A strand with free backbone groups and oily side chains beside it poses a double problem: a binder must supply hydrogen bonds in place of water and also cover the hydrophobic surface. The site considered here, on the disease resistance protein BAK6-like from Salvia incertae sedis, is of this kind. All structures and binding effects that follow are computed, and none has been measured.

Target sequence: MRSNNLSGPFPRQILNITSLRELDLGGASLTGPIPSTIGNLSNLRVLDISSNKLNGTIPSTIENLSNLQWLVLYDNQLNGPIPSAIGNLSNLENLYLSSNKLNGELPFSICKLI

The starting minibinder, of 68 residues: PPPIDPTEIRRFLIMVIVINYDGSIDLFIQRYRITLREAIAKEREIEAEVKARPVLFFSVTLFDLDNQ

In silico complex, binder last:
Amino acid sequence: MRSNNLSGPFPRQILNITSLRELDLGGASLTGPIPSTIGNLSNLRVLDISSNKLNGTIPSTIENLSNLQWLVLYDNQLNGPIPSAIGNLSNLENLYLSSNKLNGELPFSICKLI
Amino acid sequence: PPPIDPTEIRRFLIMVIVINYDGSIDLFIQRYRITLREAIAKEREIEAEVKARPVLFFSVTLFDLDNQ
Repeated sequence: MRSNNLSGPFPRQILNITSLRELDLGGASLTGPIPSTIGNLSNLRVLDISSNKLNGTIPSTIENLSNLQWLVLYDNQLNGPIPSAIGNLSNLENLYLSSNKLNGELPFSICKLI
Repeated sequence: PPPIDPTEIRRFLIMVIVINYDGSIDLFIQRYRITLREAIAKEREIEAEVKARPVLFFSVTLFDLDNQ
């Protein structure tokens, strides 16, 4: 559910809903980092937190989202390297990381997604 | 190997890598279940869109996931 009223940090209470299959907080004016406890949502198939003001790095715990098919992070302020953990998302179909401040080298593990 | 039937539905992946002038990296990966003809057309469309952007480097690559 998208909402303009979610400005502020990532709503951590959602991370306790471990049965969640889809999380869409796109365009919610979220700030601060993606919490590493995002990995608790192991049933997630879709994670869309695009078009926010999220910062910090993409947490390596993203690899715990083993059912994830869509990872949509574009249009934020994410920095640091693309973590090799991304390559462990064996069900991933779509990955959108554009319009951030990601840097460094592409991890070799990206080849696992081919 | 036998020639690919251009009308057969196959699994394709398009990977786009962009290096922007500020040094940042854009990456998107998308899978398709389409024909070879459609995949080539899609790759060309994406490449044209990326080529029009003022970027330092770009790469658009089509992978046939059903090919050895």

The binder's second strand pairs with the target through backbone hydrogen bonds, from Ile25, Leu27, Ile29 and Arg31 to target Leu102, Leu97, Leu95 and Glu93 respectively. Nearby, binder Met15, Ile17, Phe63 and Leu65 cover target Leu106, Ile110 and Ile114. Each candidate is made from and compared with the best design so far, called the baseline. Replacements always refer to the binder.

The first candidate combines M15Q, L27F and Q30E, and comes out behind in the prediction. In the baseline, Met15 touches target Ile110 and Ile114, Leu27 sits among target Ile82, Leu95, Leu97 and Ile110, and Gln30 hydrogen-bonds to target Tyr96. The candidate cannot be placed reliably on the target. Added polarity or bulk at the hydrophobic contacts may be responsible, but the three effects cannot be separated.

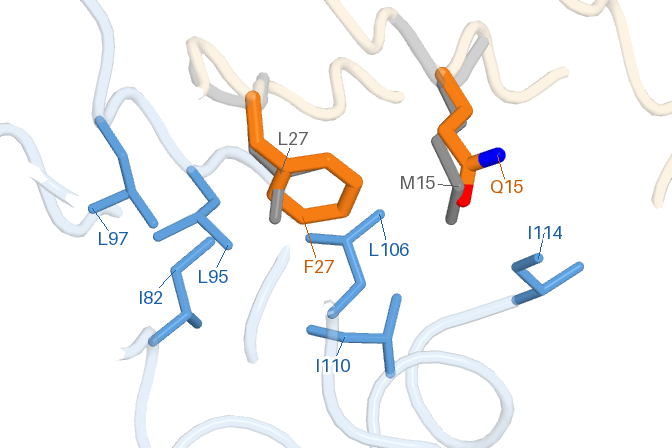
L27F and M15Q near target Leu95, Leu97, Ile110 and Ile114, with old side chains gray, new ones orange and target residues blue. Here and below, any dashes link polar atoms that lie close in one sampled model; the text counts only contacts that most of the models share.

M15F alone is predicted to diminish binding. From the first strand, methionine reaches both Ile110 and Ile114 of the target, whereas phenylalanine keeps only Ile110. A flexible chain probably spans the two more easily than a rigid ring.

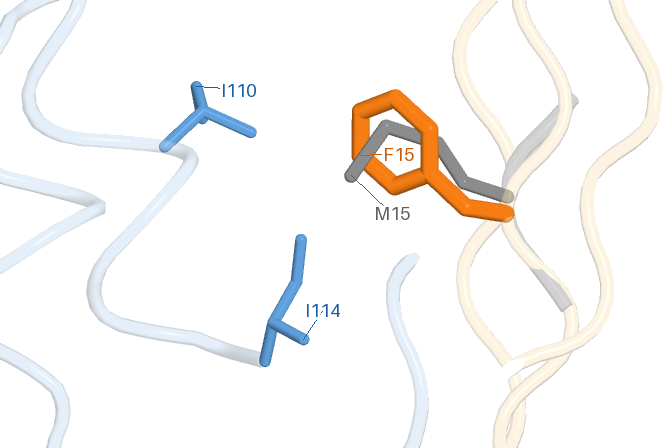
M15F beside target Ile110 and Ile114.

Together, F28V, I29Q and R31L are expected to hurt greatly. Baseline Phe28 rests on target Tyr96, Ile29 lies against target Leu95 and Leu113, and Arg31 hydrogen-bonds to the target backbone at Leu92 and Leu113. No dependable complex emerges, so it is unclear which of these second-strand changes matters most.

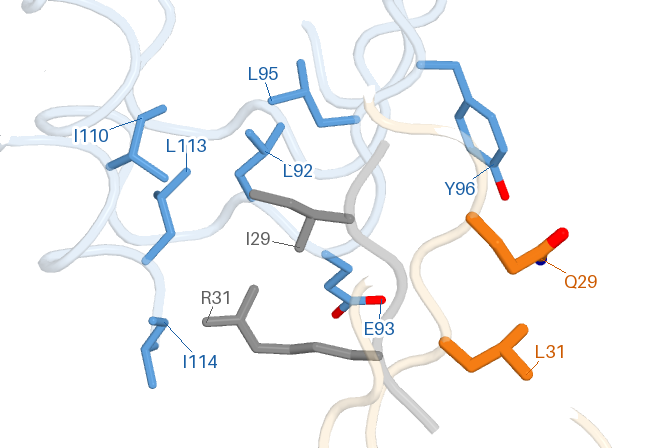
R31L and I29Q, laid onto the baseline's pose, near target Leu92, Glu93, Leu95 and Leu113.

With Q30E by itself, the candidate comes out ahead in the prediction. Glutamate keeps glutamine's hydrogen bond to target Tyr96 and also settles against that residue. A carboxylate is a strong acceptor for a tyrosine hydroxyl, which may explain the gain. Q30E enters the baseline, and the first candidate's setback now seems to lie with its other replacements.

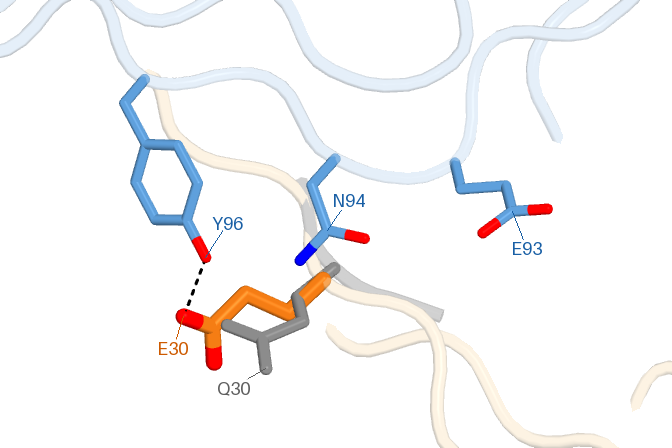
Q30E with target Glu93, Asn94 and Tyr96.

The combination of I17Y, D26Y and F63M is predicted to diminish binding sharply. Before the change, Ile17 contacts target Leu106, Phe63 contacts target Ile114, and Asp26 lies against target Ser98 while hydrogen-bonding to the backbone of Ser99. Two new aromatic rings could crowd the interface, though without a trustworthy pose this is conjecture.

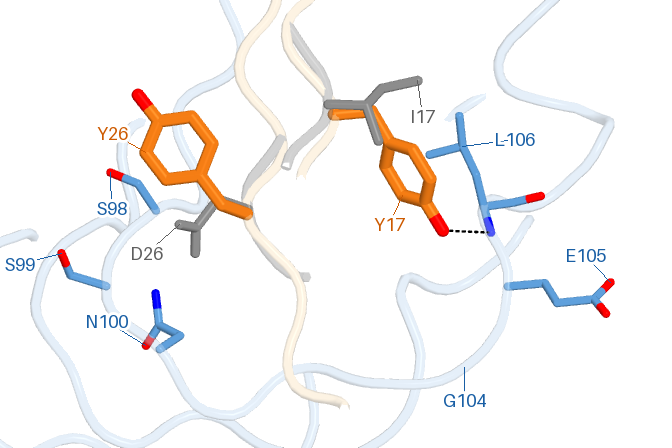
D26Y and I17Y near target Ser98, Ser99 and Leu106.

A candidate carrying M15L, S24D and I29L falls far behind in the prediction. Baseline Ser24 touches target Lys101, while Met15 and Ile29 meet the target's leucines and isoleucines. Aspartate near a lysine and leucine at oily positions look reasonable, yet the model finds no convincing arrangement. Side-chain shape may matter, but the contacts do not identify a cause.

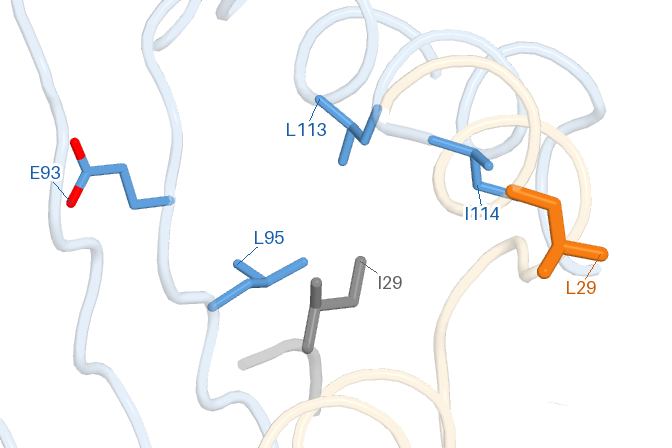
I29L, superimposed on the baseline's pose, with target Glu93, Leu95, Leu113 and Ile114.

M15K is expected to hurt badly. Where methionine packs against target Ile110 and Ile114, lysine only grazes these two and the neighbouring Cys111 and Leu113. Binder Leu13 picks up a contact with target Ile114, apparently too little to compensate. Lysine is long and flexible like methionine, so the likely problem is its charge, which is costly to bury.

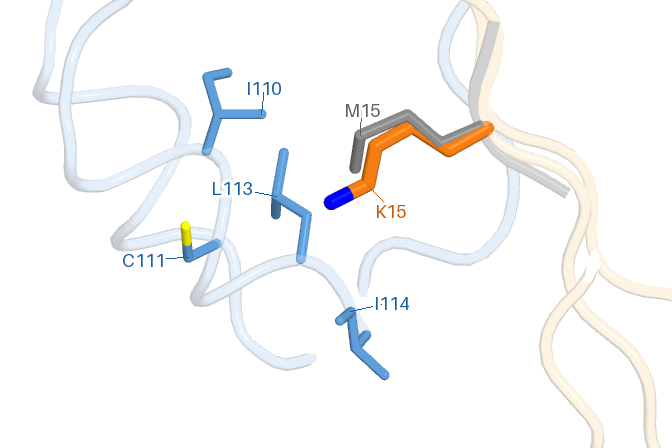
M15K beside target Ile110, Cys111, Leu113 and Ile114.

Making L27N, I29E and F63Y at once puts the candidate far behind in the prediction. Leu27 and Ile29 normally share target Leu95, and Phe63 covers target Ile114. All three replacements bring polar groups to hydrocarbon surfaces, a plausible reason why no reliable binding geometry is found.

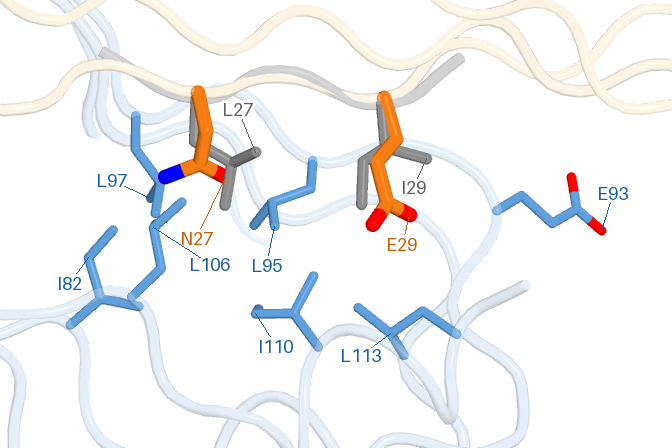
L27N and I29E, laid onto the baseline's pose, near target Ile82, Leu95, Leu97 and Leu113.

The replacement D26N is predicted to diminish binding. Asparagine, like aspartate, touches target Ser98 and hydrogen-bonds to the backbone of target Ser99, so the contacts do not explain the difference. The charged group may simply be the better acceptor here.

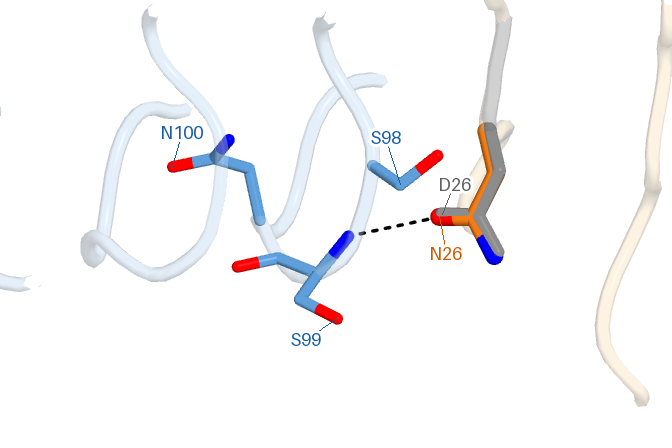
D26N with target Ser98, Ser99 and Asn100.

In a binder loop, L65W is expected to hurt. Leucine rests on target Ile114, but tryptophan merely brushes it and Leu113. Binder Leu13 gains a contact with target Ile114, while binder Met15 loses target Ile110. The large ring seems to disturb nearby packing without finding a snug place of its own.

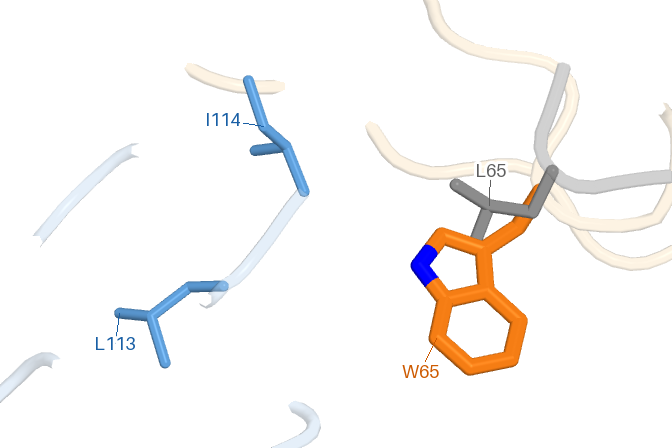
L65W beside target Leu113 and Ile114.

On its own, F28V is predicted to boost binding greatly, and it joins Q30E in the baseline. Both phenylalanine and valine lie against target Tyr96, so no new partner accounts for the gain. Valine branches at its beta carbon and favors extended backbones, which may steady the pairing strand. Its benefit was evidently hidden when it came with I29Q and R31L: a combination that falls behind can still contain a useful replacement.

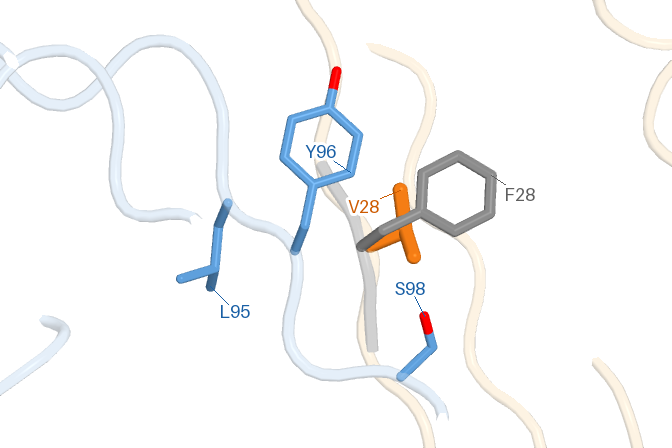
F28V with target Leu95, Tyr96 and Ser98.

R31K comes out about level in the prediction. Lysine retains the contact with target Glu93 and the hydrogen bond to the backbone of target Leu92, and a main-chain bond to Glu93, absent in the current baseline, reappears. However, target Leu113 loses both its hydrogen bond from this position and its contact with binder Ile29. The changes may roughly cancel, and the baseline keeps arginine.

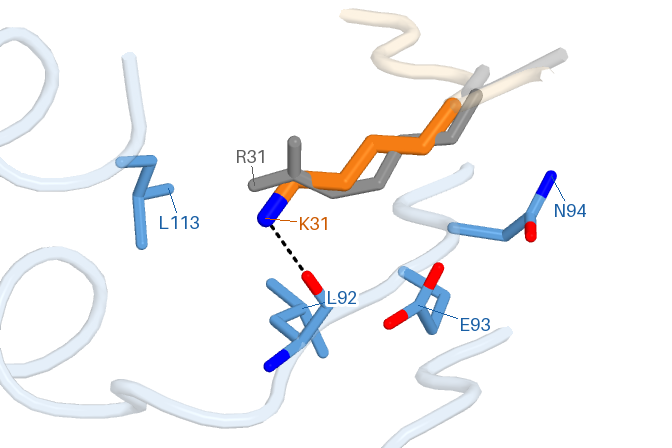
R31K among target Leu92, Glu93, Asn94 and Leu113.

S24E, E30D and L65A are jointly expected to hurt a great deal. Glu24 adds a salt bridge to target Lys101, but binder Asp22 loses its own to that lysine. Asp30 keeps target Tyr96 and adds a hydrogen bond to target Asn94. Meanwhile, Ala65 makes no lasting contact where leucine reached target Ile114, and binder Met15 leaves target Ile110. Lost hydrophobic packing may outweigh the new polar bonds, although no replacement is tested alone.

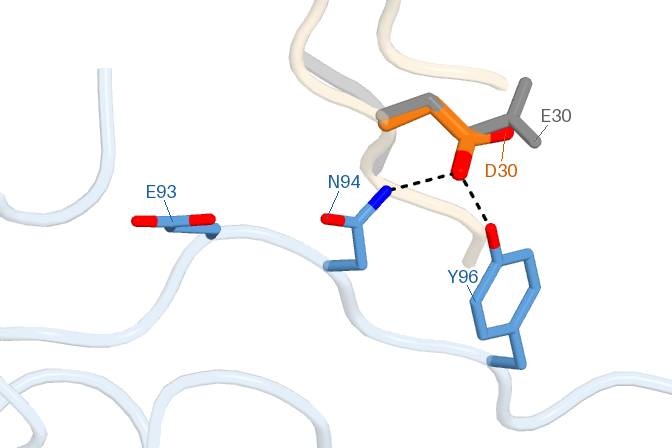
E30D with target Glu93, Asn94 and Tyr96.

With M15I, L27V and I29H, the candidate lands far behind in the prediction. The original residues cover much of the hydrophobic surface, including target Leu95, Leu97, Ile110 and Leu113, and their successors yield no credible pose. Shorter reach at 15 and 27 and a polar ring at 29 could each contribute.

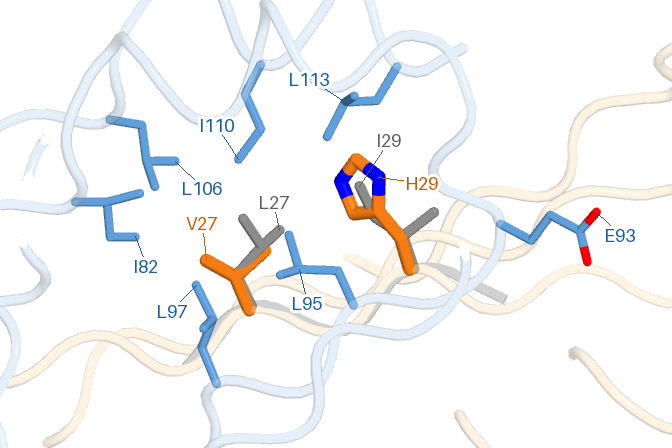
L27V and I29H near target Ile82, Leu95, Leu97, Ile110 and Leu113.

The set S24T, E43Q and F57D is expected to help, and all three pass into the baseline. Threonine touches target Lys101 as serine did. Positions 43, in the helix, and 57, in the third strand, have no persistent target contact before or after. Elsewhere, binder Ile25 gains packing against target Ile82 and Leu102, and binder Leu27 against target Leu106. The strand may be seated more closely, but no single replacement can take the credit.

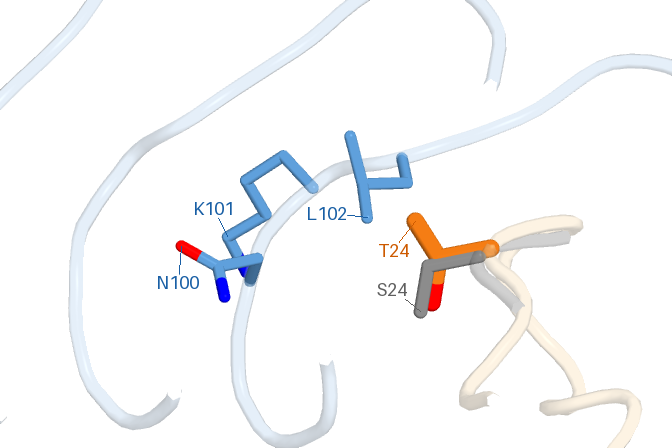
S24T beside target Asn100, Lys101 and Leu102.

Combining I25V, R31L and F63Y is predicted to diminish binding severely. Val25 keeps its backbone bond and its contact with target Leu106, but gives up packing against target Ile82, Leu102 and Asn103. Leu31 touches and pairs with target Glu93, yet cannot make arginine's side-chain bonds to target Leu92 and Leu113. Tyr63 still covers target Ile114. A new salt bridge from binder Arg33 to target Glu93 appears insufficient to offset the losses, and the baseline stands.

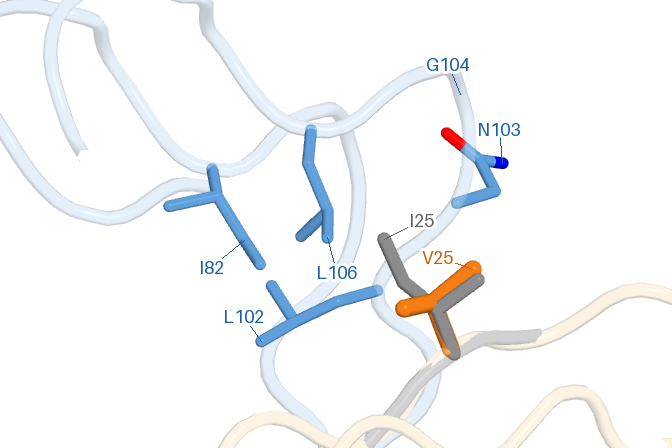
I25V with target Ile82, Leu102, Asn103 and Leu106.

The best design overall carries S24T, F28V, Q30E, E43Q and F57D. It comes out far ahead of the start in the prediction, with a confidently modelled interface.

Its sequence: PPPIDPTEIRRFLIMVIVINYDGTIDLVIERYRITLREAIAKQREIEAEVKARPVLDFSVTLFDLDNQ

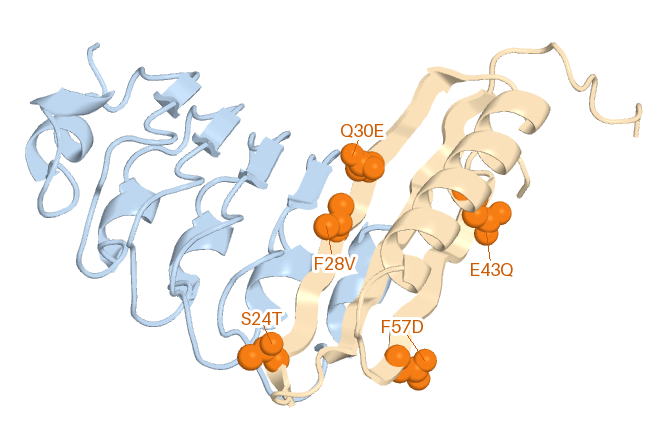
The whole final complex, with the target pale blue, the binder pale orange and side chains that differ from the start as orange spheres.

For this target, the predictions favor a binder strand that pairs with the backbone at Leu95, Leu97 and Leu102 while laying aliphatic side chains on the adjoining hydrophobic surface. Binder Ile25, Leu27 and Ile29 do both jobs. Around them, flexible Met15 spans target Ile110 and Ile114, with Ile17, Phe63 and Leu65 completing the cover. On the strand's other face, the predictions prefer aspartate at 26 near target Ser99, and valine at 28 and glutamate at 30 against target Tyr96. Position 31 accepts arginine or lysine, both able to donate hydrogen bonds to the target backbone.

The changes to avoid are a charge or an aromatic ring at 15, tryptophan at 65 and asparagine at 26. Polar residues at 27 and 29, and shorter ones at 25, 27 and 65, also look unfavorable, though that evidence comes only from combined replacements. In these predictions, an added salt bridge does not rescue a candidate that also gives up hydrophobic packing.